Q: The target is a lysozyme from Acetobacter persici, one of the enzymes that cut bacterial cell walls; the sequence here may be only one domain of it. The binder is a small helical protein of 93 residues.
Target sequence: MVTSVIFNSVEVISDFEGFRSNPYQDVRGIWTVGFGFTEWNGYQVTKTYPKSVSLSDAQQHLQVLADMTAKQIQSMVKIQLNQNQLTALTSFVFNVGQSNFKGSTMLKLLNSGHIQQASAQFLLWDHAGTHVVQGLLCRRRKEQMIFDTPLEN
Starting binder: MTREERLAALRREYEEAFRRQAARFRREAEALVAAGASPAEKEAFLGRVRRYALRANKRYTERIKELGGDPRLAYPVWMLWLDLADELKRFLS

Folding the sequences together gives this model.
Amino acid sequence: MVTSVIFNSVEVISDFEGFRSNPYQDVRGIWTVGFGFTEWNGYQVTKTYPKSVSLSDAQQHLQVLADMTAKQIQSMVKIQLNQNQLTALTSFVFNVGQSNFKGSTMLKLLNSGHIQQASAQFLLWDHAGTHVVQGLLCRRRKEQMIFDTPLEN
Amino acid sequence: MTREERLAALRREYEEAFRRQAARFRREAEALVAAGASPAEKEAFLGRVRRYALRANKRYTERIKELGGDPRLAYPVWMLWLDLADELKRFLS
């Protein structure tokens, strides 16, 4: 019986962020488009720029950002990560930011080889403000469970 | 039928599938206790529950997107899986 599930970071992140083709202000008043982008083609998102983005272009942009985030993670994490671990961390870091991850207990635990303790750290990142859709905890639980999913059997 | 009606029907389909599989997991958890399962065996079972929940959620989310729905519509059924995982962990603790 095949028990492996492989998660793709663009799919995971896009499912959490939702897609908006036109600029909107997030809860902090920051101009945003696509899957939570504040920059587009090297320029800051504004009320009038970009006029709109296609789903396809947003997915391509997200892939670039996810790859950059994954490379940043791999530069900081000393242990070898499987694809699901990297995907979960990429979704996490995309959401909380590289600076917060760099200083986190999670990173220290990963680099000390305490993988299960590092996994538990996802659940502690649930108290940034509350956004309308679900809760950060719901996202953290899913990211944790993806992180814990083996690639094989 | 409208997209909204198709999405509602899909949600009912996955809620029913959840109820059926949750019943199976509850029976398996009861059997583990009856057999005097070790902590390691209990943890392996809980891992299987979590992986099943992730696979079911991934499939449901894919189905929602195929109908043109927002993938965040999967959250209520996902919450059912999270509640079940918590329930089974408490039961086996």
What part of the target does the binder face?

A: A patch built mostly from helices, with some loop. The helical part includes E11, S14, D15, C138, R141, K142, M145, I146 and D148; the loops add I6, F7, T149, P150 and E152. So greasy side chains sit among both acidic and basic ones. The structures and the binding effects are all computed, not measured, and whether any of these designs really binds is unknown.

Q: What does the starting binder put against that patch?

A: Its second and third helices. On helix 2, L54 packs against F7, M145 and I146, R50 against M145, and R51 against T149. R55 reaches T3 and V5, N57 hydrogen-bonds to K142, and K58 and K65 form salt bridges with E11 and D15. E62 sits near E11, acid beside acid. On helix 3, P71 touches D15, W78 covers K142 and M145, M79 meets C138, L82 lies on R141, and D86 pairs with R141. This is the first baseline.

Q: Trial 1 is a single swap, L to N at position 54. What happens?

A: L54 is the binder's greasy contact with F7, M145 and I146. With N there, the design ranks far worse, by the model, and no dependable binding arrangement emerges. A likely reason is polarity: N is a poor match for greasy neighbours. The baseline stays as it was.

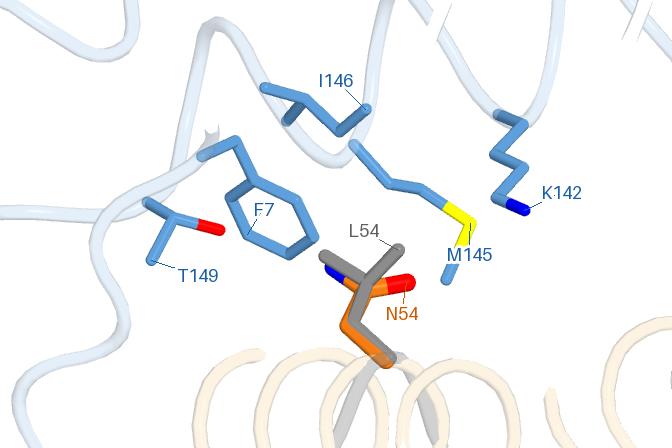
L54N, with the binder's old side chain in gray, the new one in orange and target residues F7, K142, M145, I146 and T149 in blue; the variant is laid onto the earlier design's pose. Throughout, dashed lines are the polar contacts of just the one model drawn; some don't hold up in repeat predictions, and the text doesn't count them.

Q: Trial 2 turns to helix 3, with R to E at position 72. What is R72 doing beforehand?

A: Very little: it only grazes the target's D15, F16, E17 and G18. Even so, the swap is predicted to be very harmful, and the model no longer places the binder with confidence. The likely problem is charge, since E brings a negative group towards D15 and E17, which are acidic too. The baseline is unchanged.

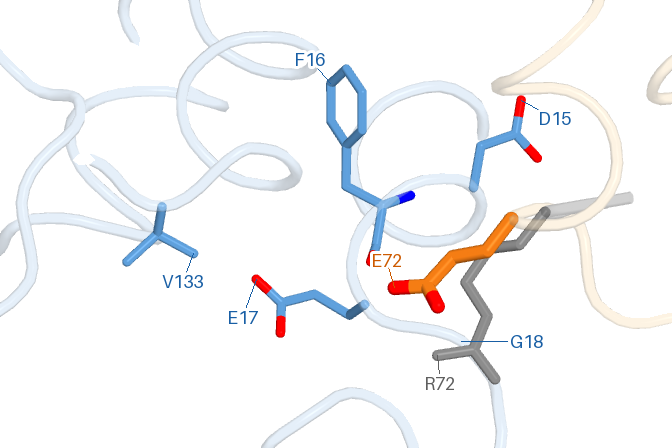
R72E on the binder, near target residues D15, F16, E17, G18 and V133.

Q: Trial 3 combines E to D at position 62, K to I at position 65 and D to R at position 86. Which contacts are at stake?

A: K65 has its salt bridge with D15, D86 has one with R141, and E62 lies near the like-charged E11. Together the swaps make binding far less likely, by the model, with no trustworthy pose. I cannot pair with D15, and R would face R141 with the same charge, so lost charge pairing may explain it. The trial cannot say which swap matters most. The baseline holds.

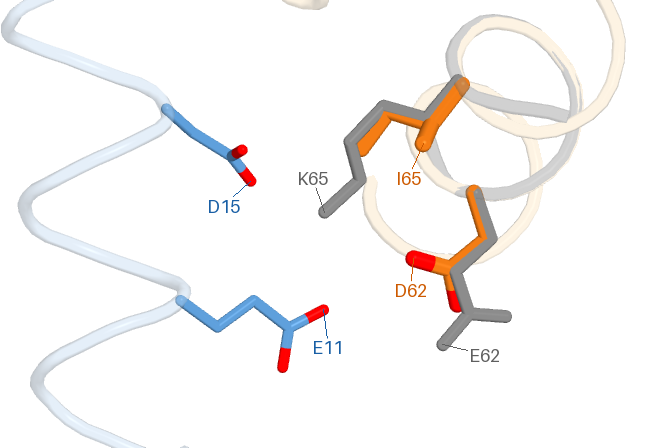
K65I and E62D on the binder, near target residues E11 and D15, with the variant laid onto the earlier design's pose.

Q: Trial 4 is P to S at position 71, at the start of the stretch of helix 3 that meets the target. Does it matter?

A: P71 rests against D15 and nothing more. The swap is predicted to be helpful, and it becomes the new baseline. S71 still touches D15 and also hydrogen-bonds to its backbone, which a proline side chain cannot do; that is the likely gain. Elsewhere R51, L54 and R55 now reach I6, R55 lets go of V5, and E62 is no longer close to E11.

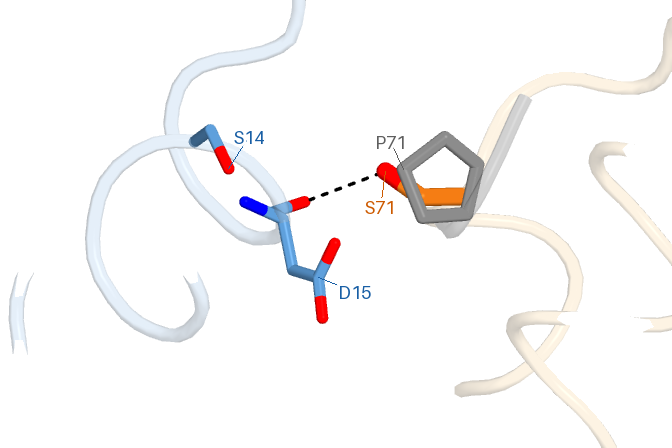
P71S on the binder, beside target residues S14 and D15.

Q: From that baseline, trial 5 makes one swap, M to D at position 79. What does the model say?

A: M79 packs on C138. Its replacement ranks far worse. D79 only brushes C138 and R141, while W78 picks up C138 and K58 loses its packing on I6. D is shorter and charged, so it probably cannot replace the greasy cover M gave, even with a basic residue nearby. The baseline keeps M79.

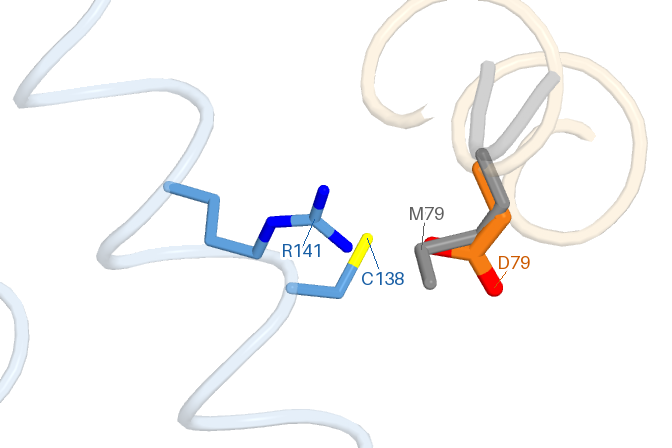
M79D on the binder, near target residues C138 and R141.

Q: Trial 6 has three swaps: R to Q at position 51, L to F at position 54 and L to I at position 82. What do the old residues hold?

A: R51 packs on I6, T149 and E152 and forms a salt bridge with E152. L54 covers I6, F7, M145, I146 and T149. L82 packs on R141, and its backbone hydrogen-bonds to R141. The trio is predicted to be very harmful, leaving no reliable interface. Q has no charge to pair with E152, and F is bulkier than L; either could contribute, but the swaps are not separated. The baseline stays.

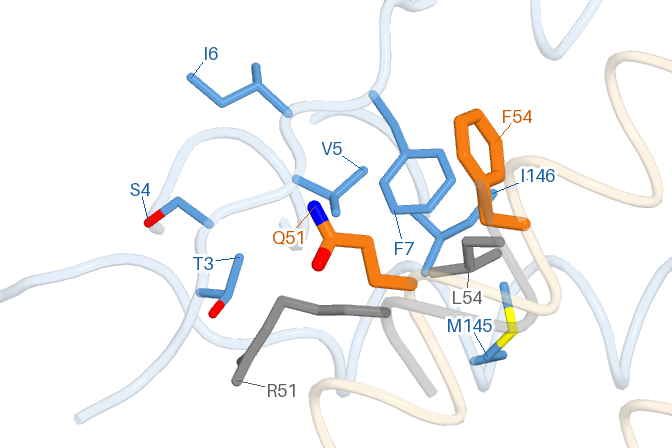
L54F and R51Q on the binder, around target residues T3, S4, V5, I6, F7, M145 and I146.

Q: Trial 7 is a tiny change, A to S at position 53. Is there much to disturb?

A: Not obviously, as A53 only skims M145. Yet the design is far less likely to bind, by the model. S53 also skims M145, but its neighbours shift: R51, L54 and R55 all lose I6, R51 gains V5, L54 gains K142, and E62 is again close to E11. Those changes go along with the drop, but they don't really explain its size. A53 remains in the baseline.

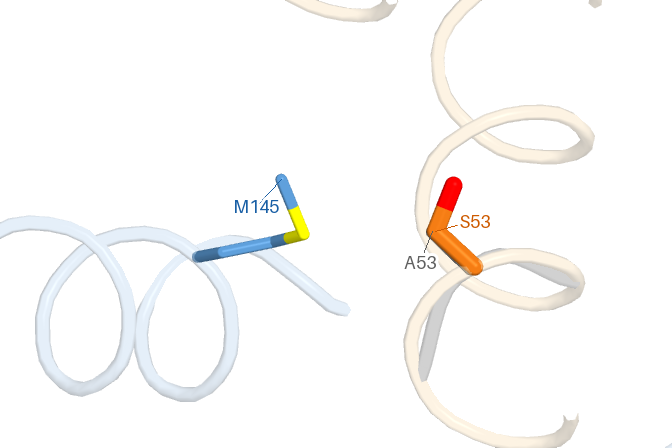
A53S on the binder, next to target residue M145.

Q: Trial 8 is R to D at position 50, on the same helix. How does it fare?

A: R50 lies over M145. Swapped to D, the design ranks far worse, and the predicted interface becomes uncertain. D is shorter and carries the opposite charge, so it probably covers M145 less well. The baseline doesn't move.

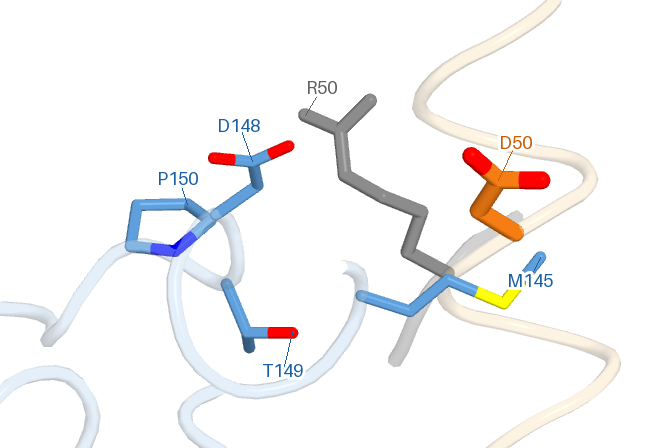
R50D on the binder, near target residues M145, D148, T149 and P150.

Q: Trial 9 changes helix 3 in three places: S to N at position 71, Y to M at position 75 and D to Y at position 83. What is being replaced?

A: S71 has its hydrogen bond to the backbone of D15, Y75 packs on F16 and C138, and D83 forms a salt bridge with R141. The combination is predicted to be very harmful, and no clear pose survives. Y carries no charge to pair with R141, which may be part of the trouble, but blame can't be assigned among the three. The baseline still has S71, Y75 and D83.

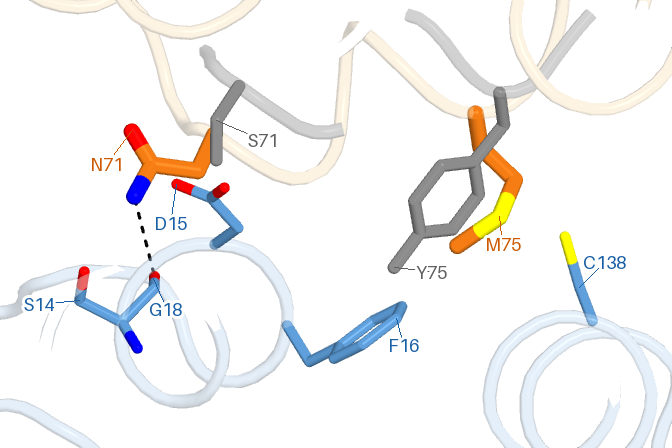
S71N and Y75M on the binder, near target residues S14, D15, F16, G18 and C138.

Q: Trial 10 swaps R to Q at position 55, Y to E at position 75 and D to N at position 83. Y75 and D83 are familiar; what about R55?

A: R55 packs on I6. This trio is predicted to be roughly neutral, so the baseline is kept. Q55 hydrogen-bonds to T3 and packs on V5, E75 keeps C138 but not F16, and N83 has no lasting contact. R51 and L54 lose I6, K58 loses its hydrogen bond to the backbone of I6, R48 gains V2, and E62 nears E11. Gains and losses may offset one another. At least in this company, the D83 salt bridge looks dispensable.

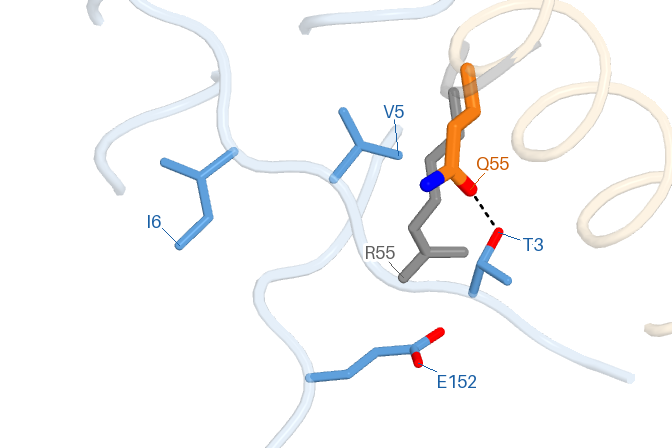
R55Q on the binder, near target residues T3, V5, I6 and E152.

Q: Trial 11 takes L to E at position 54, N to V at position 57 and K to I at position 58. What do these three hold?

A: L54 fills the greasy area from I6 to T149, and N57 hydrogen-bonds to K142. K58 packs on I6 and F7, hydrogen-bonds to the backbone of I6 and forms a salt bridge with E11. The set ranks far worse, with no dependable arrangement. It puts a charge among greasy residues and removes one that pairs with E11, a plausible double cost, though the shares are unknown. The baseline carries on.

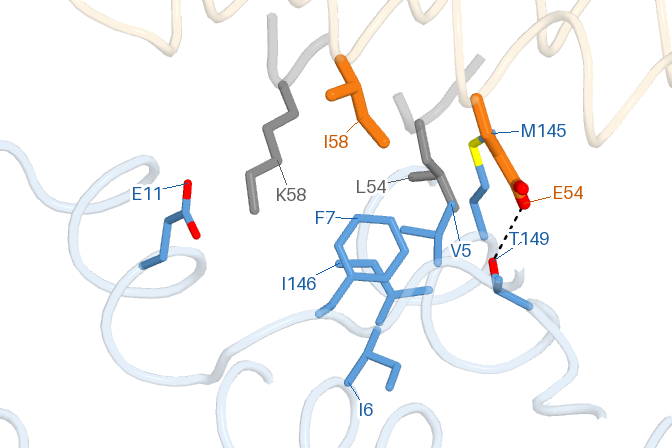
L54E and K58I on the binder, around target residues V5, I6, F7, E11, M145, I146 and T149.

Q: Trial 12 isolates position 57, with N to Y. Does the bigger side chain serve?

A: N57's contact is its hydrogen bond to K142. With Y, the binder is far less likely to bind, by the model, and its placement is no longer clear. Y is much larger and aromatic, so crowding is a reasonable guess. N57 stays in the baseline.

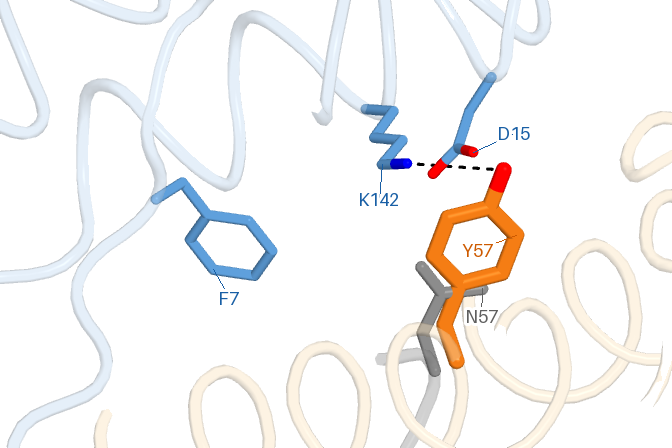
N57Y on the binder, near target residues F7, D15 and K142.

Q: Trial 13 joins A to R at position 9, R to A at position 72 and Y to R at position 75. Position 9 is on helix 1, so does it meet the target?

A: No, A9 has no lasting contact. R72 only grazes D15, F16, E17 and G18, while Y75 packs on F16 and C138. Together the swaps are predicted to be helpful, and all three enter the baseline. Yet R9 and A72 have no lasting contact, and R75 keeps C138 while giving up F16. The contacts therefore don't explain the gain, and no single swap can claim it.

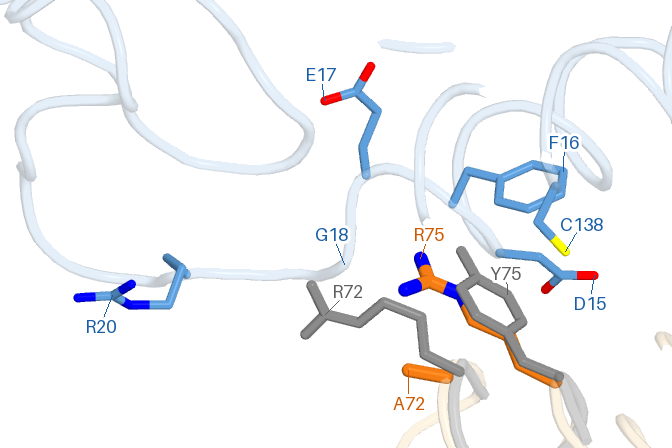
Y75R and R72A on the binder, near target residues D15, F16, E17, G18, R20 and C138.

Q: On that new baseline, trial 14 swaps R to E at position 50, R to M at position 55 and N to S at position 57. What is in play?

A: R50 covers M145, R55 packs on I6 and forms a salt bridge with E152, and N57 hydrogen-bonds to K142. The trio ranks far worse, and the interface can't be placed reliably. M has no charge to offer E152, and E reverses the charge at position 50, so lost positive charge may be involved. The individual effects are hidden. The baseline is untouched.

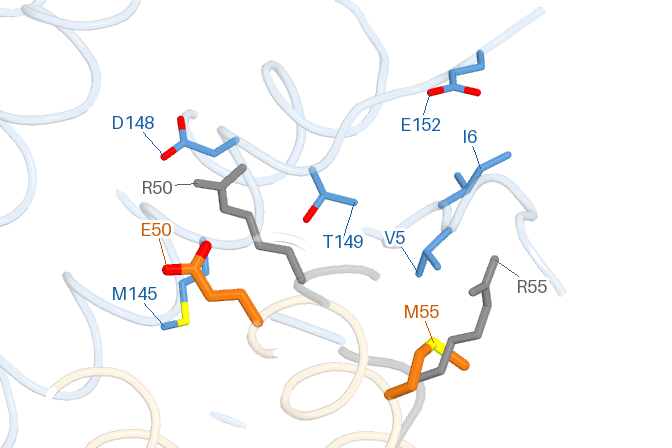
R50E and R55M on the binder, near target residues V5, I6, M145, D148, T149 and E152.

Q: Trial 15 pairs L to E at position 54 and R to S at position 55 with A to P at position 85. What does A85 do?

A: It just skims M145, whereas L54 and R55 hold the greasy patch and E152. The set is predicted to be very harmful, with no settled pose. A charged E among greasy residues is one likely cost; P within a helix is another, because proline tends to disrupt helices. Neither is isolated, and the baseline stands.

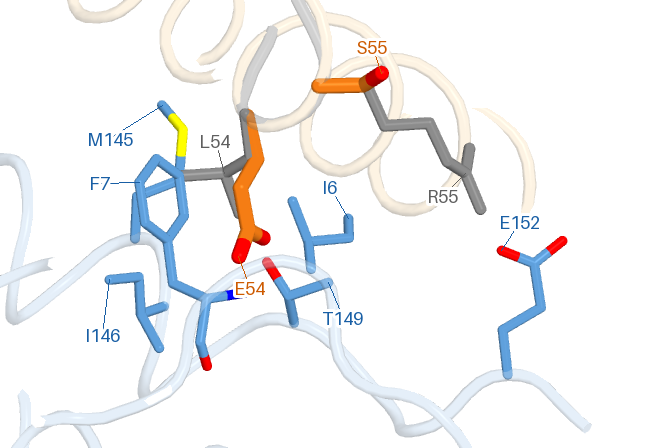
L54E and R55S on the binder, near target residues I6, F7, M145, I146, T149 and E152, with the variant laid onto the earlier design's pose.

Q: Trial 16 swaps A to P at position 72, R to L at position 75 and D to E at position 86. What do those residues touch now?

A: A72 touches nothing lasting, R75 packs on C138, and D86 forms a salt bridge with R141. The design ranks far worse, again without a clear interface. D to E keeps the negative charge, so charge loss at position 86 is not the answer; proline in a helix is a possible culprit, but only a possible one. The baseline is kept.

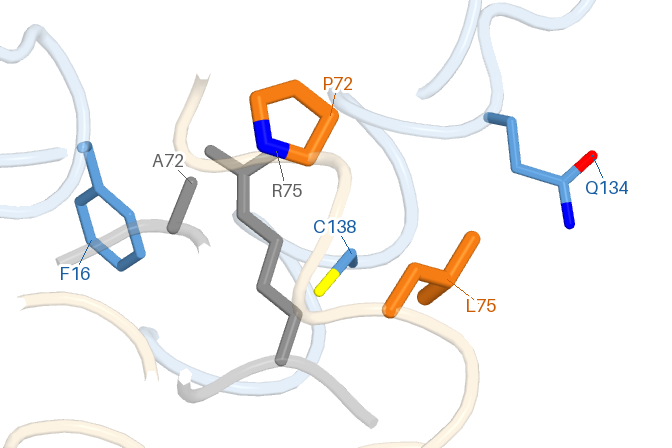
R75L and A72P on the binder, near target residues F16, Q134 and C138.

Q: Trial 17 takes R to E at position 50, L to Y at position 54 and A to G at position 72. How does this one rank?

A: R50 and L54 still cover M145 and the greasy patch, and A72 is free of lasting contact. The swaps make binding far less likely, by the model, and the pose is lost. Y is larger and more polar than L, which may suit the greasy patch poorly, but the effect can't be split among the three. The baseline remains the design from trial 13.

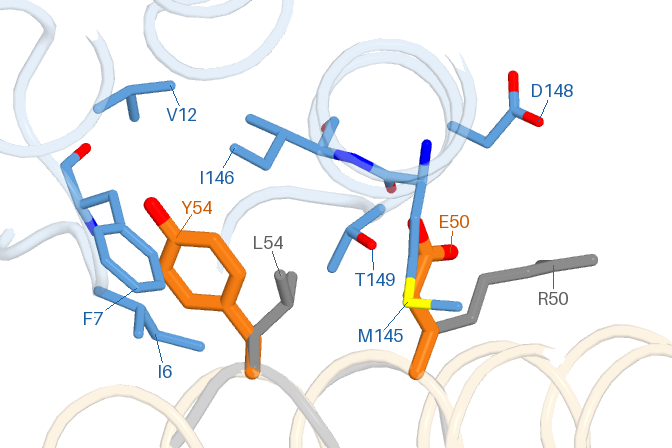
L54Y and R50E on the binder, near target residues I6, F7, V12, M145, I146, D148 and T149, with the variant laid onto the earlier design's pose.

Q: So which design is best overall?

A: The one carrying P71S, A9R, R72A and Y75R. It ranks far better than the start, and the model places its interface with confidence.
Final binder: MTREERLARLRREYEEAFRRQAARFRREAEALVAAGASPAEKEAFLGRVRRYALRANKRYTERIKELGGDSALARPVWMLWLDLADELKRFLS

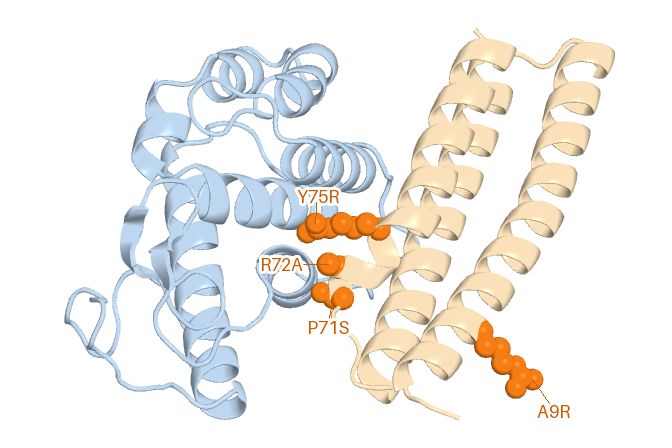
The whole final complex, with the target in pale blue, the binder in pale orange and the side chains that differ from the start as orange spheres.

Q: What does this target want from a binder?

A: The predictions favor a greasy centre ringed by matched charges. At position 54, keep L against I6, F7, M145 and I146: N alone is predicted to be very harmful, and F, Y and E each appear only in failing groups. M at position 79 suits C138, and D there ranks far worse. W78 covers K142 and M145, but no trial tests it.

Around that centre, positive side chains at positions 51, 55, 58 and 65 face E152, E11 and D15. Their losses are tested only in groups, and Q at position 55 is tolerated in one of them. R at position 50 is better supported, since D alone ranks far worse. D86 pairs with R141, but even E fails there in company; D83 seems less critical.

Small details count too. S at position 71, with its hydrogen bond to the backbone of D15, is the clearest single gain. Keep N at position 57 and A at position 53, where Y and S respectively are predicted to be very harmful alone. At position 72, avoid E near D15 and E17; A is acceptable, while P and G appear only in failing groups. Position 75 accepts R, and E in a neutral group, while M and L occur only in poor ones. Above all, the predictions favor keeping acids and polar groups out of the greasy centre, and treating lessons from grouped swaps as tentative.